# Designing a minibinder against a Leptospira weilii transposase

Our target was an IS116/IS110/IS902 domain transposase from Leptospira weilii, possibly just one domain of it.

Target sequence: MIVQAAWSLVRCQHGGKIKEFYQRLYVKKGAKKSIIATSRKMIEVLYTMIRTGNLFDSMPEETLNRKLAQYGLM

Starting binder sequence: DKSLFERYLDLLAAEFGEFGIFLKEILESLDKEGNMEKGDEWLEKAMTDLDFVNSQIENAEKALKNSKSKNIKEFAKEFLEVLKLFKEYLEAEQ

Folding the sequences together gives this model.
Amino acid sequence: MIVQAAWSLVRCQHGGKIKEFYQRLYVKKGAKKSIIATSRKMIEVLYTMIRTGNLFDSMPEETLNRKLAQYGLM
Amino acid sequence: DKSLFERYLDLLAAEFGEFGIFLKEILESLDKEGNMEKGDEWLEKAMTDLDFVNSQIENAEKALKNSKSKNIKEFAKEFLEVLKLFKEYLEAEQ
Repeated sequence: MIVQAAWSLVRCQHGGKIKEFYQRLYVKKGAKKSIIATSRKMIEVLYTMIRTGNLFDSMPEETLNRKLAQYGLM
Repeated sequence: DKSLFERYLDLLAAEFGEFGIFLKEILESLDKEGNMEKGDEWLEKAMTDLDFVNSQIENAEKALKNSKSKNIKEFAKEFLEVLKLFKEYLEAEQ
């Protein structure tokens, strides 16, 4: 799964779900700091997925432009 | 001309309603200005406003239900886990 692979790349070698990332931080930082750090991590992951095209399965530019035209965004 | 990244953000906003529009604003600011200012504004509201968190959960649930994209659905599932953490935190603070 491209999305699962991207999550694993951003998280440590344990990989896995965002909640597991939070739980590891919680042990050291408590709830507030851990939620904030987890949320910032999620935003970074999303940014990377969009920059690389992985969020949309490396959608060809022609397909992307066609979909945008259907929404009136071109 | 819009960059490929900007066009992907437009698609995100077009397909995911309020959830996508909010994400687009954060990611555009991060890309153009290199800072988390919009993200930090979101985080401040999520850490202090339970009604805001509940509305964000509703938006993410709509994206999960309505999206045909496997990768968007998986992201929405993970984002819901984070929103539940905010909700639990705020409920414990009350």

Every structure and binding change here was predicted by computer, with nothing measured at the bench.

## 1. Asn71Tyr

Let's begin in the binder's fifth helix, where Asn71 hydrogen-bonded to the target's Asp57 and Asn54 backbone and rested against Leu55. In silico, the tyrosine mutant's affinity declined relative to the working design, our best so far and at this point the starting sequence. The ring lay against Met49, Leu55 and Asp57, but apparently could not make up for the lost hydrogen bonds.

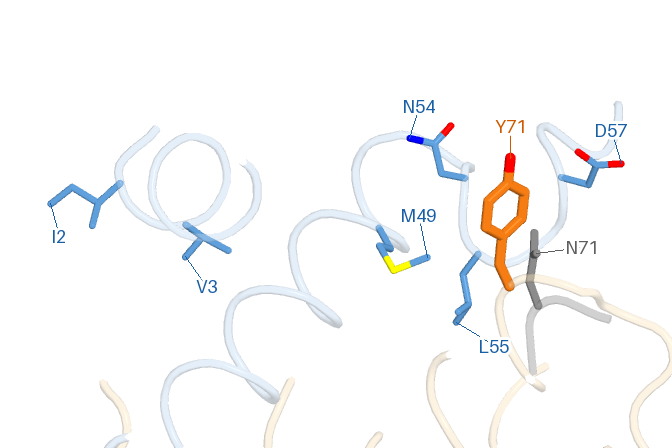
Asn71Tyr near the target's Asn54, Leu55 and Asp57, with the old side chain gray, the new one orange and target residues blue. Here and below, any dashes link polar atoms that lie close in one sampled model; the description keeps to bonds found in a majority of the models.

## 2. Glu78Lys

Further along that helix, Glu78 touched the target's Trp7 and Ile18 and hydrogen-bonded to the Ile18 backbone. The predicted verdict on lysine was an impaired binder. It bonded instead to the target backbone at Leu9 and Arg11, seemingly a poor trade.

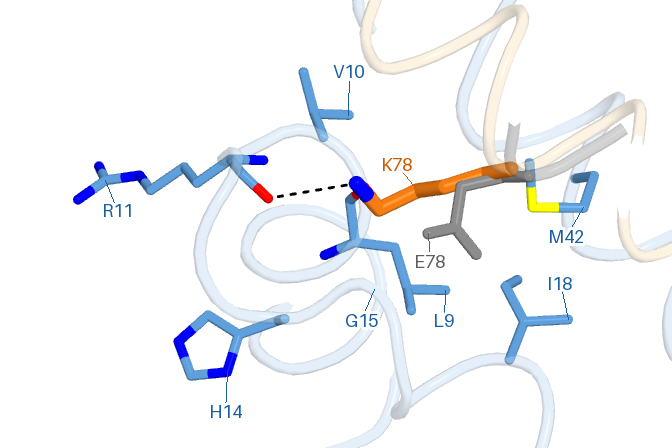
Glu78Lys with the target's Leu9, Arg11 and Ile18.

## 3. Tyr8Gln

In the binder's first helix, Tyr8 nestled among the target's Ile50, Gly53, Phe56 and Leu64, hydrogen-bonding to the Met59 backbone. The glutamine mutant came out as probably a worse binder. It found backbone hydrogen bonds at Ile50 and Leu55 but lost Leu64 and Met59, suggesting that the ring's bulk and reach mattered more.

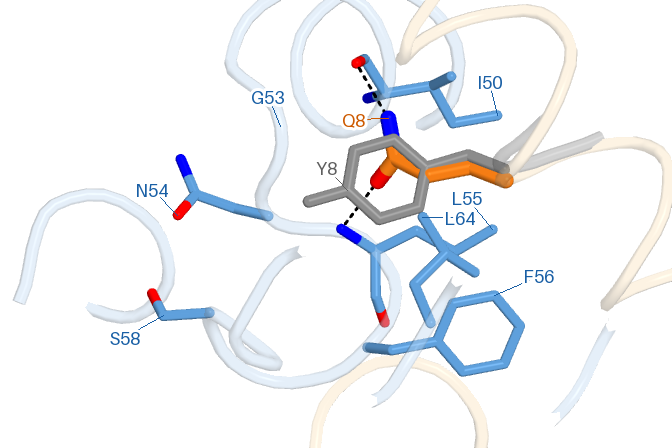
Tyr8Gln among the target's Ile50, Leu55, Phe56 and Leu64.

## 4. Leu11Gln

One turn on, the binder's Leu11 sat against the target's Phe56, Met59, Leu64, Lys67, Leu68 and Tyr71. With glutamine, computed affinity fell sharply. Only the Phe56 contact survived, and the binder's Arg7 lost its links to Glu61 and Asn65. A polar amide was presumably ill suited to so greasy a pocket.

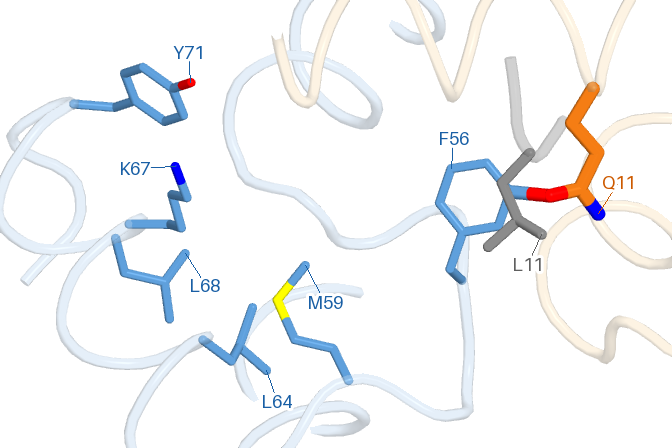
Leu11Gln beside the target's Phe56, Met59, Leu64 and Leu68.

## 5. Asn71Glu

Back at the binder's Asn71, glutamate replaced the amide that bonded to the target's Asn54 and Asp57. This mutant was predicted to be impaired. It touched Val3 and Leu55 and put a negative charge near Asp57. Repulsion may have contributed, but what it shared with tyrosine was the loss of both hydrogen bonds.

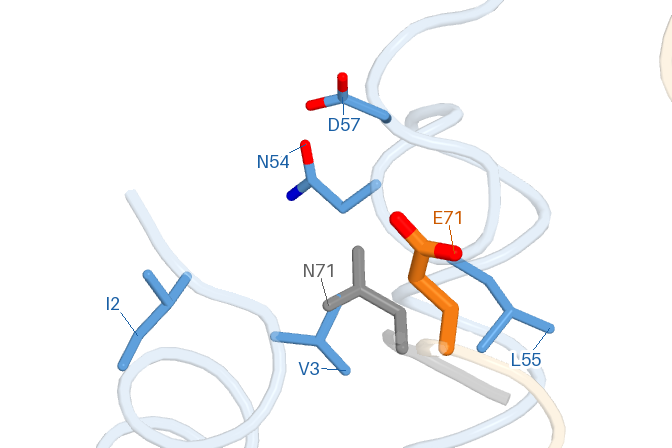
Asn71Glu near the target's Val3, Leu55 and Asp57.

## 6. Phe5Lys

Phe5, early in the binder's first helix, covered the target's Tyr47, Ile50 and Arg51. With lysine there, modelling pointed to weaker binding. Only Ile50 stayed in contact, and the salt bridge from the binder's Asp31 to Arg51 disappeared. A flexible, charged chain likely covered this patch less well than a flat ring.

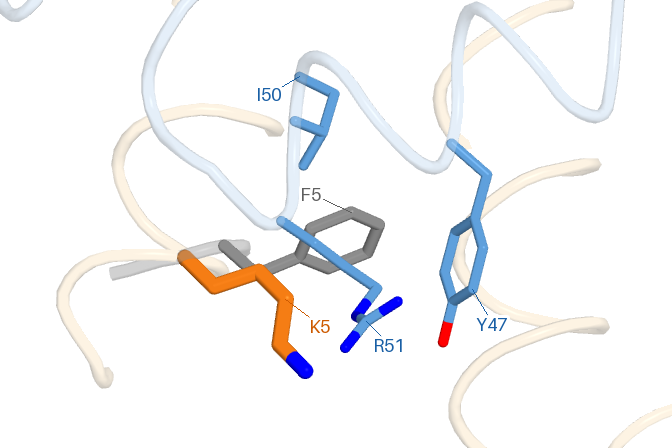
Phe5Lys facing the target's Tyr47, Ile50 and Arg51.

## 7. Leu27Tyr

In the binder's second helix, Leu27 leaned on the target's Leu46 and Tyr47. The tyrosine mutant's predicted affinity dropped. The ring kept only Tyr47, while the binder's Phe5 lost Tyr47 and its Tyr8 lost Ile50. The extra bulk may have crowded those neighbors.

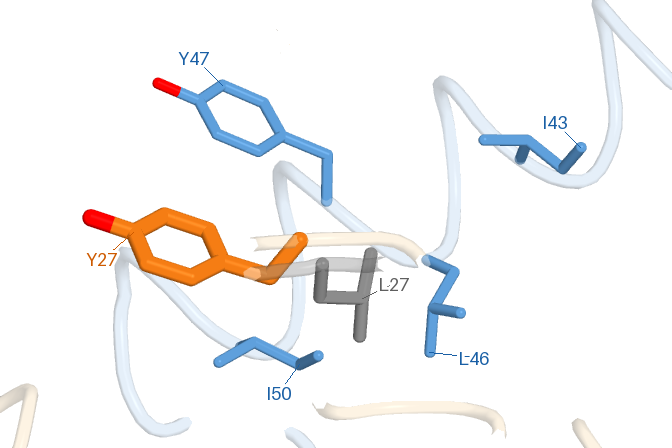
Leu27Tyr against the target's Leu46, Tyr47 and Ile50.

## 8. Arg7Tyr

The binder's Arg7, in helix one, formed a salt bridge with the target's Glu61, hydrogen-bonded to Asn65 and lay along Leu64 and Leu68. For tyrosine, the computed verdict was poorer binding. Just the Leu68 contact remained, so the site appeared to want a long, positive side chain.

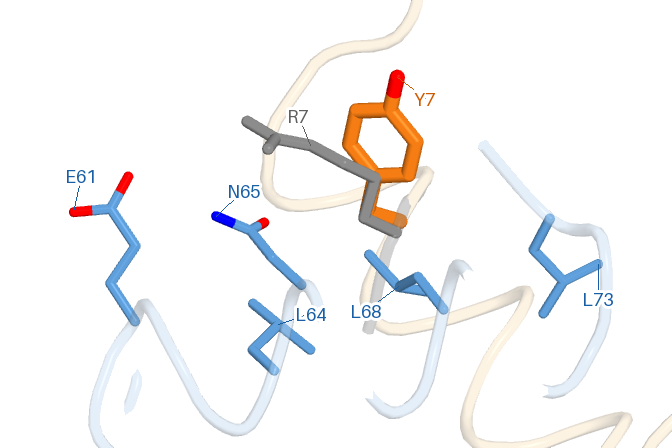
Arg7Tyr with the target's Glu61, Asn65 and Leu68.

## 9. Glu78Tyr

Next, tyrosine replaced the binder's Glu78, which touched the target's Trp7 and bonded to the Ile18 backbone. This was probably a worse binder, by prediction. The ring settled on Gly15 and Met42. Like lysine, it gave up the Ile18 hydrogen bond, a plausible common cause.

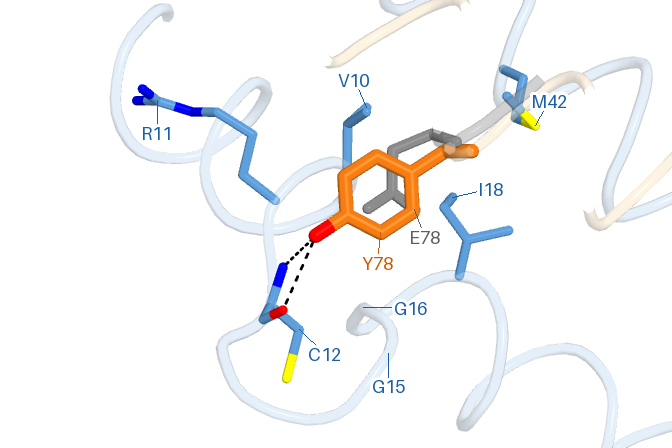
Glu78Tyr near the target's Gly15, Ile18 and Met42.

## 10. Glu81Asp

The binder's Glu81, also in helix five, only grazed the target's Ile18 and Lys19. In silico, the aspartate mutant's affinity was on par with the working design, which stayed unchanged. It gained a salt bridge to Lys19, but such pairs at an interface's edge often add little, since water competes for both charges.

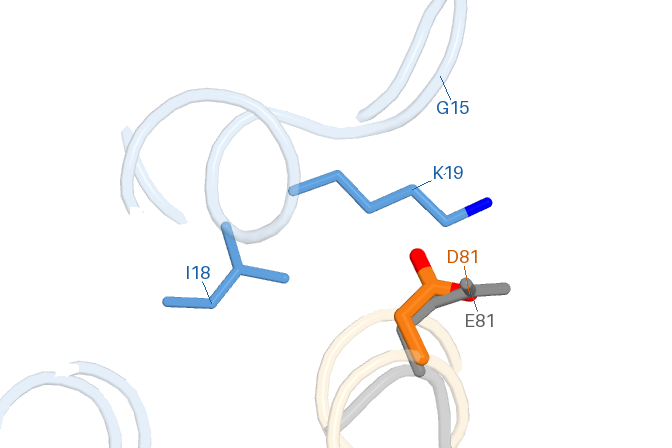
Glu81Asp beside the target's Ile18 and Lys19.

## 11. Leu27Ala

Now alanine replaced the binder's Leu27, which lay on the target's Leu46 and Tyr47. The predicted verdict was an improved binder, and this became the working design.

Alanine itself scarcely reached Tyr47 and Ile50. Elsewhere, the binder's Leu12 met Leu55 and its Glu15 gained a salt bridge to Lys67 and a hydrogen bond to Tyr71, although its Tyr8 lost the Met59 bond. Perhaps a smaller residue let the helices settle better. The Leu55 and Lys67 gains had also appeared with tyrosine, so they alone could not explain the result.

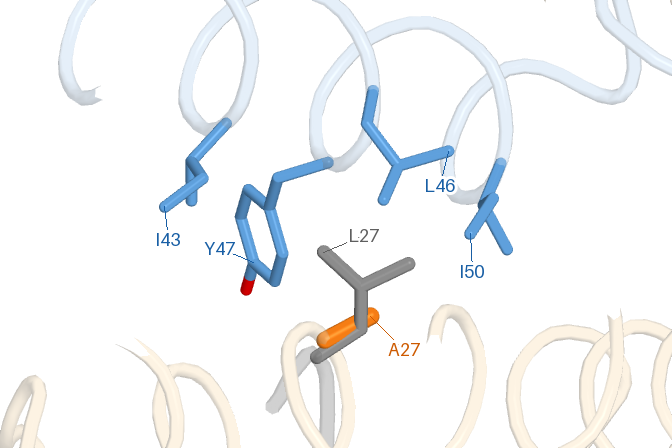
Leu27Ala opposite the target's Leu46, Tyr47 and Ile50.

## 12. Arg7Lys

With Ala27 in place, lysine replaced the binder's Arg7, partner to the target's Glu61, Asn65, Leu64 and Leu68. Modelling marked this as probably neutral, and arginine stayed. Lysine kept all those partners, as tyrosine had not, suggesting that charge and length were what counted.

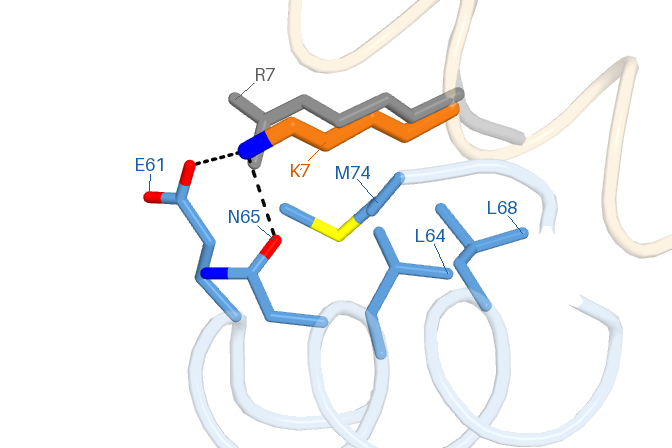
Arg7Lys with the target's Glu61, Leu64, Asn65 and Leu68.

## 13. Glu78Gln

In the working design, Glu78 still touched the target's Ile18 and bonded to its backbone. The glutamine mutant's computed affinity was about the same, and glutamate was retained. Glutamine preserved the bond and also reached Met42. Taken with lysine and tyrosine, this implied that the hydrogen bond mattered more than the negative charge.

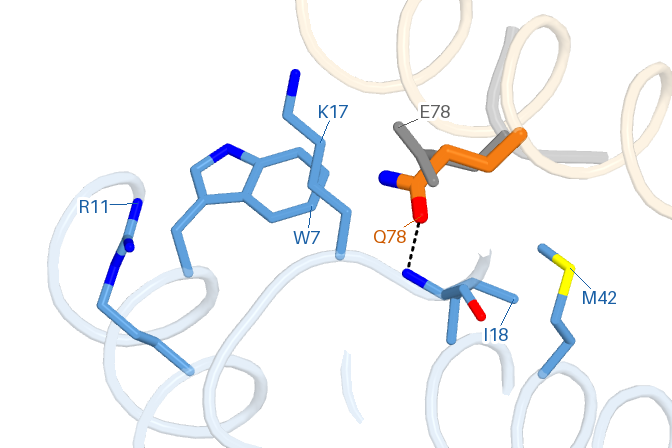
Glu78Gln beside the target's Ile18 and Met42.

## 14. Asp31Glu

The binder's Asp31, in helix two, rested on the target's Tyr47, hydrogen-bonded to it and paired with Arg51. Glutamate gave a predicted equivalent binder and was not adopted. It lost the packing but kept both polar links, so either acid seemed to serve.

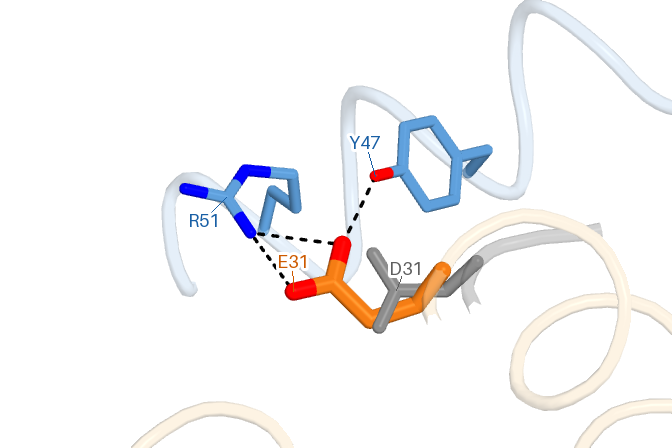
Asp31Glu facing the target's Tyr47 and Arg51.

## 15. Tyr8Asn

The binder's Tyr8 still lay among the target's Ile50, Gly53, Phe56 and Leu64 when asparagine took its place. This mutant was predicted to bind far worse, and no reliable bound arrangement emerged, leaving no contacts to interpret. As with glutamine, a smaller, polar residue presumably failed to fill the ring's space.

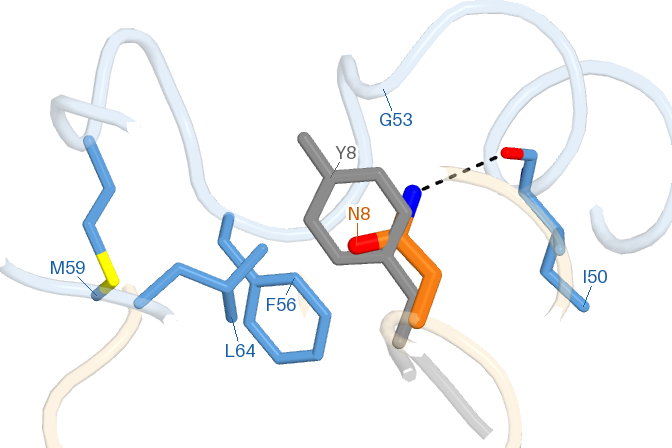
Tyr8Asn with the target's Ile50, Gly53, Phe56 and Leu64.

## 16. Phe16Tyr

Phe16, in the binder's first helix, just brushed the target's Phe56. In silico, the tyrosine mutant's affinity improved, making it the new working design. Yet tyrosine made no consistent contact with the target, so the contacts did not explain the gain.

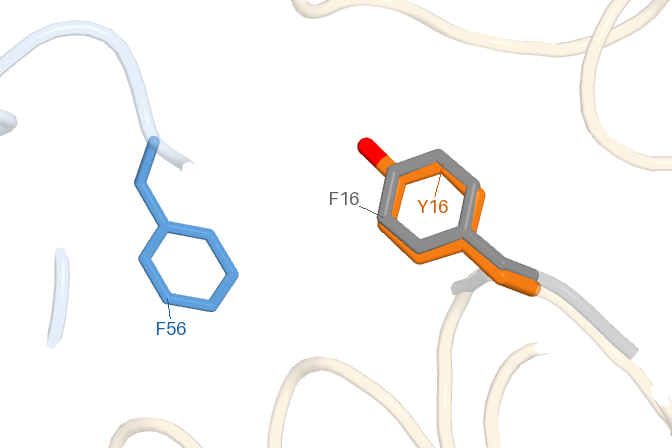
Phe16Tyr near the target's Phe56.

## The final design

The best design carried Leu27Ala and Phe16Tyr. It was predicted to bind far better than the start, with a confidently modelled interface.

Final binder sequence: DKSLFERYLDLLAAEYGEFGIFLKEIAESLDKEGNMEKGDEWLEKAMTDLDFVNSQIENAEKALKNSKSKNIKEFAKEFLEVLKLFKEYLEAEQ

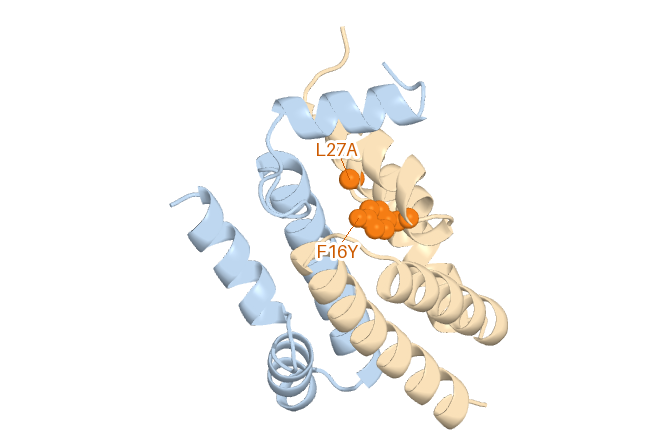
The final complex, with the target pale blue, the binder pale orange and the Ala27 and Tyr16 side chains as orange spheres.

## What this target wants

So what did the predictions favor? First, hydrophobic anchors on the binder's first helix: leucine at 11 in the pocket around the target's Phe56 and Leu64, and aromatic rings at 5 and 8 over the target's Ile50. Polar replacements lowered predicted binding at all three. The binder's Phe75, Val82, Leu85, Phe86 and Tyr89 formed another modelled hydrophobic face, but went untested.

Second, they favored well-matched polar partners: arginine or lysine at binder position 7 for the target's Glu61, asparagine at 71 for Asn54 and Asp57, and glutamate or glutamine at 78 for the Ile18 backbone. Either acid served at 31, opposite Tyr47 and Arg51.

Finally, they preferred a small residue at binder position 27 and, for unclear reasons, tyrosine at 16. They argued against bulk at 27, polar residues at the anchors, and trading those hydrogen bonds for aromatic packing.